The target is the flagellar biosynthesis repressor FlbT from Rhodospirillales.

Target sequence: MPLIIDLKPGEKLIINGAVLENASSNTKVRVLNDCSILRQKEILSDDDSVTPASRVYFALQCAYIFPSKRAEYLRMYSHYLDSYVMACPSAAILATEISEAVAEGHYYKALKSTRHLLDHENKVLGLLQHAAEAEVEAEAEAEAGVEAGAGGEEPGAAEE

Starting antibody Fv, numbered sequentially along each chain: VH: EVQLVESGGGLVQPGGSLRLSCAASGFLGFWDQLHWVRQAPGKGLEWVSAIWVRIPETYYADSVKGRFTISRDNSKNTLYLQMNSLRAEDTAVYYCARSGEIGDSYSKAIDVWGQGTLVTVSS VL: DIQMTQSPSSLSASVGDRVTITCQASQDINDWLNWYQQKPGKAPKLLIYDATSLQTGVPSRFSGSGSGTDFTFTISSLQPEDIATYYCQQNFDTPWTFGQGTKVEIK

Predicted complex (target, then binder):
């Protein structure tokens, strides 16, 4: 099926590893057959690659876009993915899917699978944040005393 | 926020060589370009050369093609301009500059400038 | 190469005056035109990008208009701190090129 892509002035599109830029006003590009496409907003900047999973994504995107530096970026990718799985063993199945795509040279497929790694990381970070918030709330309740008023609270219970 | 600091300017004889450096601090964007722009004493601005932060492509003004080479060391976040076969008309303040996305725009305007370094080519 | 012709080369105006500078490109550059301010002894500073968009932190008395080949830069009410040279610059195609500059002075 034809895909239509809207491009703003200066917006970039990556097709099969080639980088294109819209040099004119708003335009549409019709893609007439299957190819690997990344939108500019799907490319992480160095500023946005600050989490472990995002570093995996960043290394893979550069391996996809820059054939002359692919080996270097694949080494970085391997290091970051191994480190992630060491810290989060529950990601082992996702990491296998990514590494299998990379081994086949299917870098676009590997990038799509790595988006699931980003989602996994967000879930893990969200769970850690909820646990930390629960501890803070429990400490605040203990410090403030309970409504029953006698549970070991001292007058002026500013401390715990 | 990106800051740029040039160095390496000085006095050199015609036909000589000089290498300018520009140290960048802060994060450079994926689609950023780094530039050299020069200004002869009492004259206007002249764009000299550019390099992408990530794309392995370089660009030169016709007046410097074949004589000047722009390069970048990713590991040191440093931009270079190798100037060979220098001429009196290359005498200028050389600015290091960055262009990239501004706000919600994919614009490539130059939004960060260094302080400049003076190159004097005189016999 | 794309030539940028800037006019006038210099002007002198009173505080509070409206100042207009024009820039003409030798070919269609869409909206790929920027305006810079350079005060004596300083590096240039971006004021306007994409022909009409005001850079963050730039006073609203500065504006830009135009598209294609003909562009205009306006200071709605000239202030003493606006003494500078102003440059237009195209970033449509390499080599990127600047206008010759317009020196703005106070009478």
């Amino acid at each position: 099926m034809p895909l239509i892509i809207d491009l703003k002035p200066g917006e970039k599109l990556i097709i099969n590893g080639a980088v294109l830029e819209n040099a004119s006003s708003n335009t549409k590009v019709r893609v007439l057959n299957d190819c690997s496409i990344l939108r500019q907003k799907e490319i992480l900047s160095d500023d946005d690659s600050v989490t472990p999973a995002s570093r995996v994504y960043f290394a893979l995107q550069c391996a996809y876009i820059f054939p002359s530096k692919r080996a270097e970026y694949l080494r970085m990718y391997s290091h970051y993915l191994d480190s992630y799985v060491m810290a989060c063993p529950s990601a082992a199945i996702l990491a296998t899917e990514i590494s299998e795509a990379v081994a086949e040279g299917h870098y676009y497929k590997a990038l799509k699978s790595t988006r699931h790694l980003l989602d996994h990381e967000n879930k893990v970070l969200g769970l850690l944040q909820h646990a930390a918030e629960a501890e803070v709330e429990a400490e605040a309740e203990a410090e403030a005393g309970v409504e029953a008023g006698a549970g070991g609270e001292e007058p002026g219970a500013a401390e715990e | 926020e990106v800051q740029l600091v040039e160095s390496g300017g000085g006095l050199v004889q015609p036909g000589g060589s000089l290498r300018l450096s520009c140290a960048a601090s802060g994060f450079l964007g994926f689609w950023d370009q780094l530039h050299w722009v020069r200004q002869a004493p009492g004259k206007g601005l002249e764009w000299v050369s550019a390099i992408w932060v990530r794309i392995p492509e370089t660009y030169y003004a016709d007046s410097v093609k074949g004589r000047f080479t722009i390069s970048r060391d990713n590991s040191k976040n440093t931009l270079y301009l190798q100037m060979n076969s220098l001429r009196a008309e290359d005498t200028a303040v050389y600015y290091c500059a960055r262009s990239g996305e501004i706000g919600d725009s994919y614009s490539k305007a130059i939004d960060v400038w260094g302080q400049g370094t003076l190159v004097t080519v005189s016999s | 190469d794309i030539q940028m012709t800037q006019s006038p080369s210099s002007l002198s105006a009173s505080v509070g005056d409206r100042v207009t500078i024009t820039c003409q490109a030798s070919q269609d550059i869409n909206d790929w035109l920027n305006w810079y301010q350079q005060k004596p002894g300083k590096a240039p500073k971006l004021l306007i990008y994409d022909a009409t968009s005001l850079q963050t932190g730039v006073p609203s008395r500065f504006s830009g208009s135009g598209s294609g080949t003909d562009f205009t830069f306006t200071i709605s009410s000239l202030q003493p701190e606006d003494i500078a040279t102003y440059y237009c610059q195209q970033n449509f195609d390499t080599p990127w090129t600047f206008g010759q500059g317009t020196k703005v002075e106070i009478k």

All structures and binding effects are predictions from modelled interfaces, not measurements.

The first design combines heavy-chain F27L, R54Y and P56V. F27 lies against target D46 and D47, R54 forms a salt bridge with target D46 and contacts F58 and F66, and P56 also meets target F66. These changes are expected to lower affinity. L27 keeps its contacts and Y54 trades the salt bridge for a hydrogen bond, but V56 leaves target F66, which may contribute. The starting sequence remains the working design.

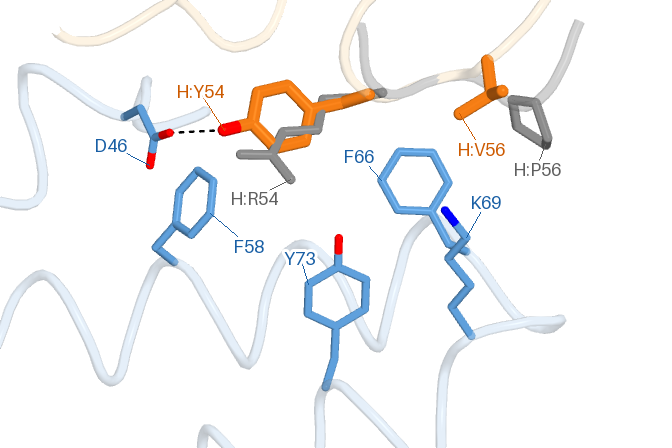
Heavy-chain R54Y and P56V near target D46, F58 and F66, with old side chains gray, new ones orange and target residues blue. Throughout, dashed lines are the polar contacts of just the one model drawn; only those that persist from model to model count as bonds in the text.

The next design makes heavy-chain I55M and Y106W and light-chain F92Q. I55 and F92 only graze target F66 and A23, respectively, whereas Y106 rests on target K8, G10, E11 and Q40. Introducing these changes is predicted to lower binding sharply. No reliable complex emerges; tryptophan may be too large for the tyrosine's site.

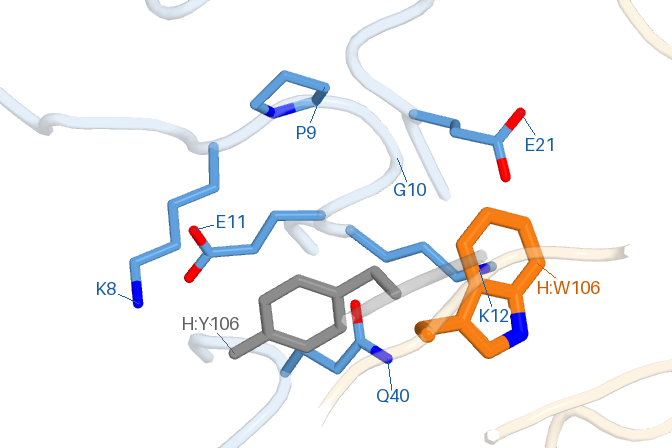
Heavy-chain Y106W overlaid on the earlier pose, near target K8, G10, E11 and Q40.

Heavy-chain Q33K alters a residue without stable target contacts, while R54F replaces the arginine bridging to target D46. Against the working design, the pair is predicted to give a poorer binder. K33 finds no partner, and F54 touches target D46 but misses F58 and F66, so apparently nothing offsets the lost salt bridge.

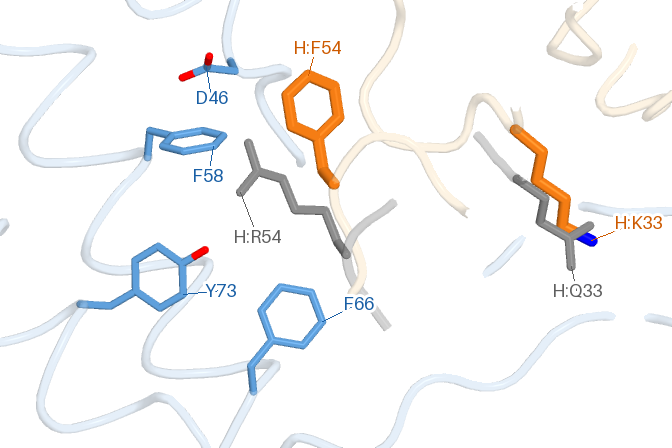
Heavy-chain R54F and Q33K with target D46, F58 and F66.

Heavy-chain Y106D and K108F, both in CDR-H3, replace the tyrosine on the target's K8–E11 stretch and a lysine paired with target E21. The variant shows far poorer predicted binding, and its placement is uncertain. Aspartate may be unfavorable because it removes the ring and puts negative charge near target E11.

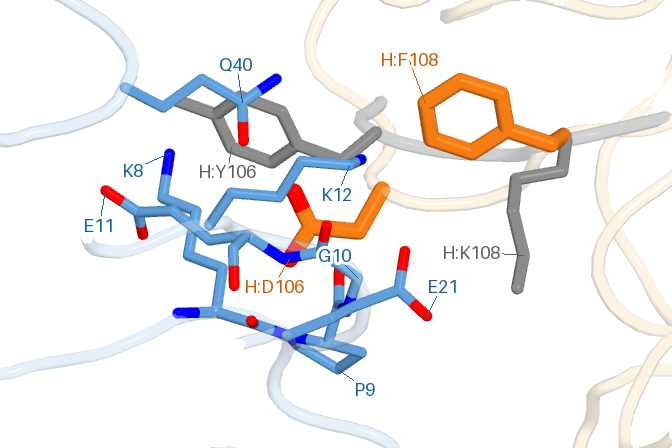
Heavy-chain Y106D and K108F overlaid on the earlier pose, near target E11 and E21.

Heavy-chain W31N is paired with P56W. W31 spans target K12, I14, V19, Q40 and I43, and P56 contacts target F66. For this variant, the modelled interface binds far worse, with no dependable pose. Asparagine probably cannot cover that partly hydrophobic patch, although the bulk added at position 56 could also matter.

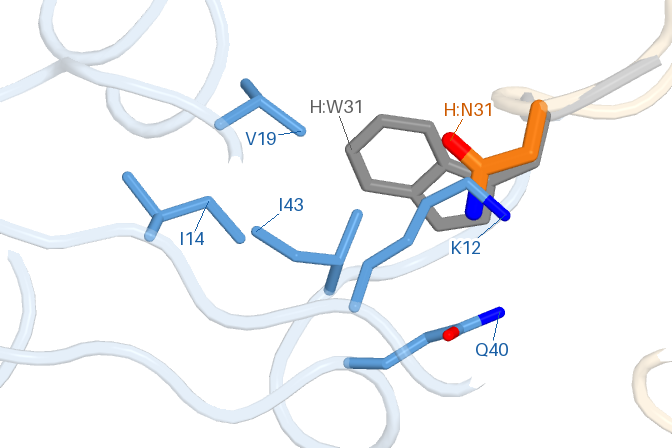
Heavy-chain W31N overlaid on the earlier pose, near target K12, V19 and I43.

Heavy-chain R54G, Y106R and K108N replace the residues that engage target D46, K8–E11 and E21, respectively. On this prediction, they would make binding weaker. Both salt bridges disappear, R106 retains only target G10 and E11, and heavy-chain F30 loses target F58, C62 and F66. The lost packing seems to outweigh new hydrogen bonds elsewhere.

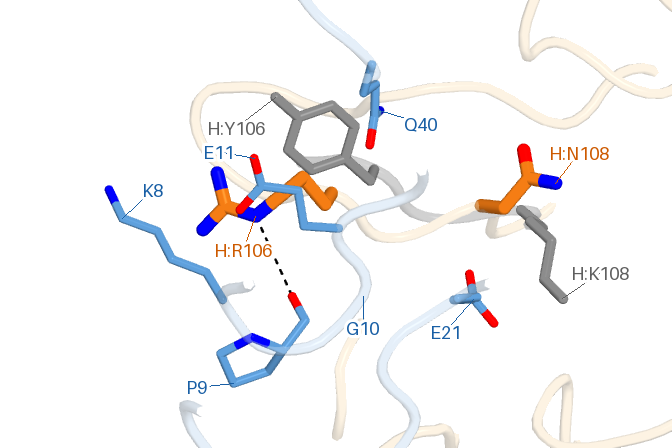
Heavy-chain Y106R and K108N with target G10, E11 and E21.

Another design joins heavy-chain F27Y, F30G and R54Y. F27 and R54 both meet target D46, while F30 sits against target I43, F58, C62, I65 and F66. The changes are expected to lower affinity greatly. The complex cannot be modelled with confidence, plausibly because glycine leaves that hydrophobic surface uncovered.

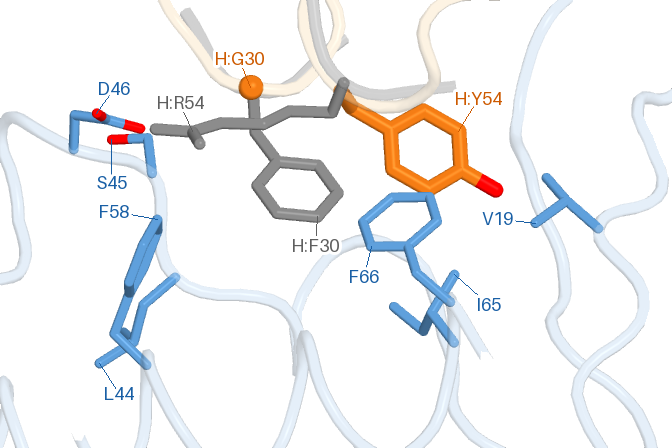
Heavy-chain R54Y and F30G overlaid on the earlier pose, near target D46, F58 and F66.

Heavy-chain I55F, G100S and K108N alter a residue skimming target F66, one without lasting contacts, and the partner of target E21. Introducing them is predicted to raise binding. F55 packs against target V19 and F66, and heavy-chain E101 gains a salt bridge to target K12, while S100 and N108 hold no contacts. These gains likely outweigh the lost E21 bridge and some lost packing by heavy-chain F30 and W31. All three changes enter the working design.

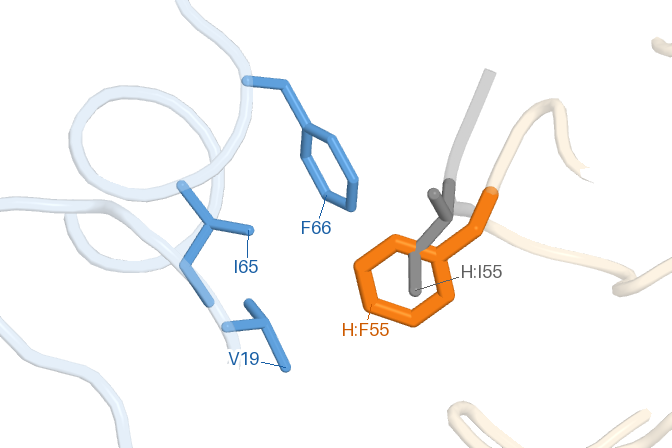
Heavy-chain I55F with target V19, I65 and F66.

Heavy-chain E57N and I102L change CDR-H2 and CDR-H3 residues that make no consistent target contact. Against the working design, they are predicted to give a better binder. Neither new residue engages the target, so contacts do not explain the gain. Both are carried forward.

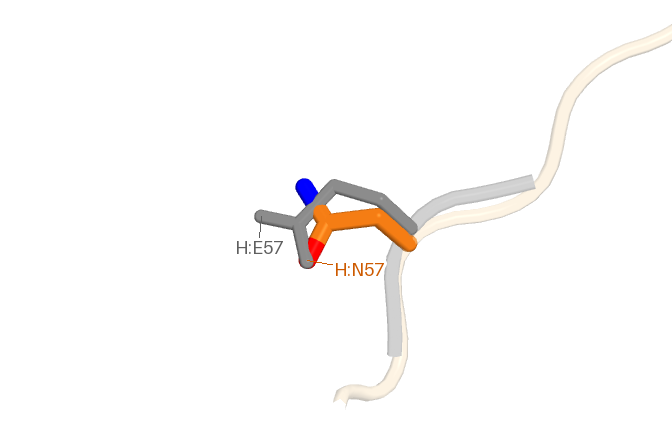
Heavy-chain E57N, with no target residue close enough to draw.

Heavy-chain F30W comes with R54K. F30 now contacts target I43, S45, F58 and F66, while R54 bridges to target D46, touches F58 and hydrogen-bonds to Y73. The variant shows poorer predicted binding. W30 extends to target Q61, C62 and I65, but K54 keeps only the salt bridge. The larger ring may fit less well, or the contacts lost at position 54 may outweigh it.

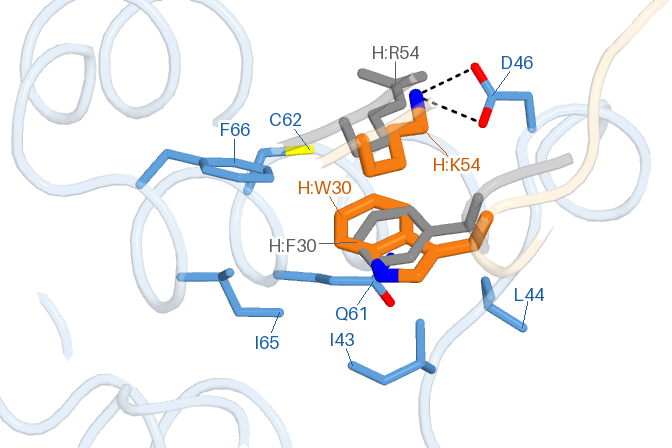
Heavy-chain F30W and R54K with target D46, Q61, I65 and F66.

Heavy-chain L28S and Y106N replace a leucine brushing target D46 and the tyrosine covering target K8, G10, E11 and Q40. The resulting interface is predicted to bind worse. S28 hydrogen-bonds to target S45, D46 and D47, largely through backbone, but N106 loses target K8 and Q40. The new polar contacts apparently do not make up for the ring.

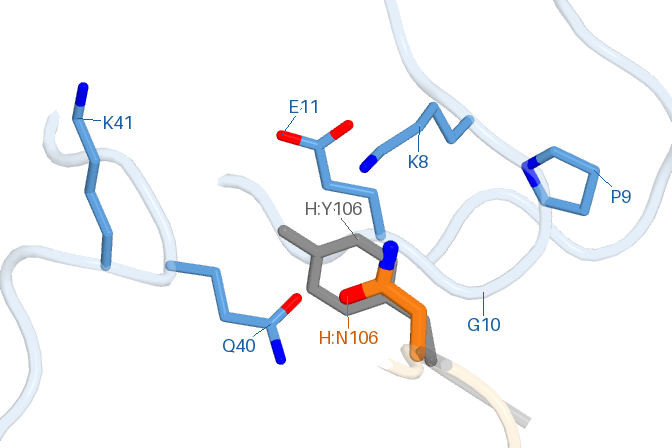
Heavy-chain Y106N with target K8, G10, E11 and Q40.

Heavy-chain R54G removes the side chain engaging target D46, F58 and Y73, and light-chain N30T alters one lightly touching target P9, S24 and S25. On this prediction, binding would be weaker. G54 only grazes target F66, and T30 has no stable contact. As in the earlier R54G design, heavy-chain F30 loses target F58 and F66, suggesting that position 54 supports its packing.

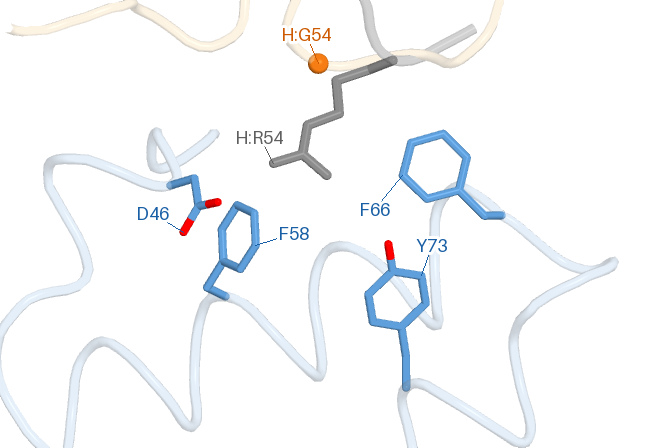
Heavy-chain R54G with target D46, F58, F66 and Y73.

Heavy-chain L28I, E101T and Y106S are tested together. L28 is marginal to target D46, E101 pairs with target K12 and hydrogen-bonds to Q40, and Y106 covers target K8–E11. The changes are expected to lower affinity greatly. No reliable pose results, perhaps because two CDR-H3 anchors are shortened at once.

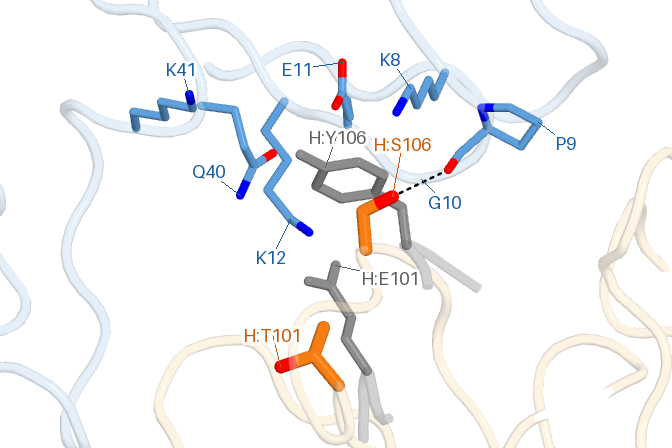
Heavy-chain Y106S and E101T with target G10, K12 and Q40.

Heavy-chain L28A and R54V accompany light-chain N30G. L28 and N30 touch the target only lightly, whereas R54 holds target D46, F58 and Y73. Introducing the three is predicted to lower binding sharply. V54 reaches only target F66, A28 stays marginal, G30 makes no stable contact, and heavy-chain F30 loses target F58. Weaker coverage of F58 may contribute, but the contacts do not explain so large a drop.

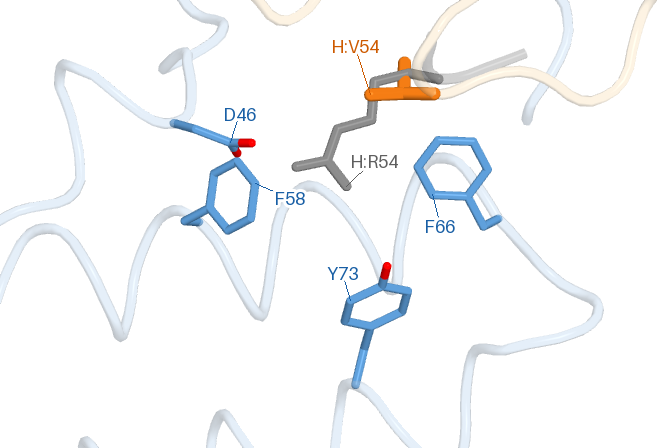
Heavy-chain R54V with target D46, F58 and F66.

Heavy-chain W52L, E101T and Y106R replace a tryptophan skirting target K12 and E21 and the two CDR-H3 residues meeting target Q40. Against the working design, they are predicted to give a far poorer binder. The pose is unresolved. Losing the glutamate while adding positive charge near target K8 and K12 is a possible cause.

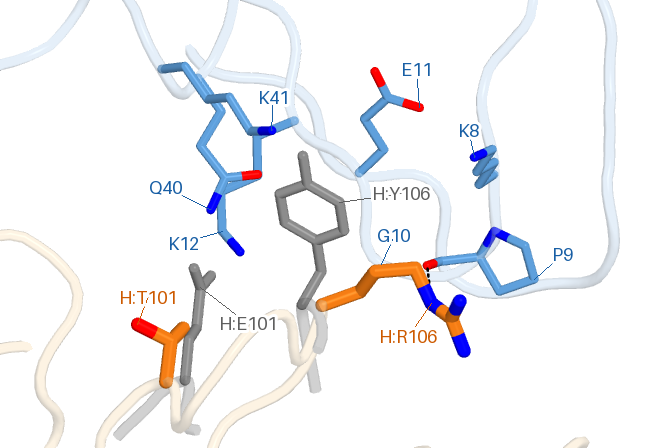
Heavy-chain Y106R and E101T with target K8, K12 and Q40.

Heavy-chain R54F is combined with light-chain N30T and W32R. R54 engages target D46, F58 and Y73, N30 brushes target P9, S24 and S25, and W32 lies on target P9 and G10. The variant shows better predicted binding. F54 packs against target F58 and F66, T30 settles on target P9 and S25, and R32 hydrogen-bonds to the backbone of target P9. Heavy-chain F30 adds a backbone hydrogen bond to target S45 and regains I65. R54F and N30T each appeared in a poorer design, so any benefit probably depends on context, perhaps the neighboring heavy-chain F55 or light-chain R32. All three changes are kept.

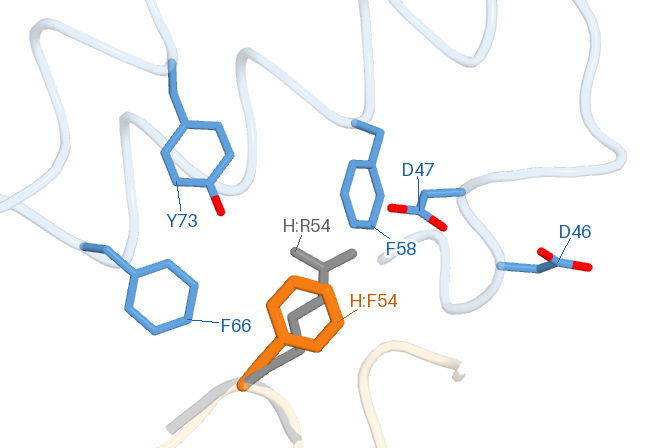
Heavy-chain R54F with target D46, F58 and F66.

This last design is the best overall, with a confidently modelled interface and far better predicted binding than the start. It carries heavy-chain R54F, I55F, E57N, G100S, I102L and K108N, and light-chain N30T and W32R.

Final sequence: VH: EVQLVESGGGLVQPGGSLRLSCAASGFLGFWDQLHWVRQAPGKGLEWVSAIWVFFPNTYYADSVKGRFTISRDNSKNTLYLQMNSLRAEDTAVYYCARSSELGDSYSNAIDVWGQGTLVTVSS VL: DIQMTQSPSSLSASVGDRVTITCQASQDITDRLNWYQQKPGKAPKLLIYDATSLQTGVPSRFSGSGSGTDFTFTISSLQPEDIATYYCQQNFDTPWTFGQGTKVEIK

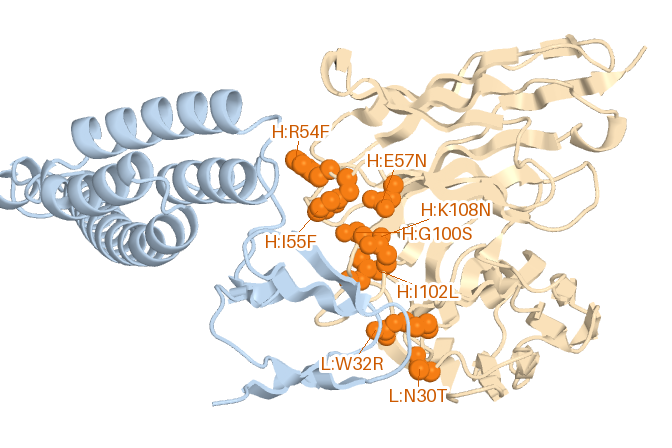
The final complex, with the target pale blue, the binder pale orange and changed side chains as orange spheres.

The predictions favor aromatic coverage of the target's hydrophobic surface: phenylalanines at heavy-chain 30, 54 and 55 around target F58, I65 and F66, and tryptophan at heavy-chain 31 over target V19 and I43. They also favor tyrosine at heavy-chain 106 against target K8–E11, glutamate at heavy-chain 101 for target K12 and Q40, and light-chain T30 and R32 beside target P9. Salt bridges to target D46 and E21 appear dispensable when other contacts compensate. Designs that replace heavy-chain F30, W31, E101 or Y106, or put a small residue at heavy-chain 54, are consistently disfavored. Because changes always come in groups, each individual preference remains an inference.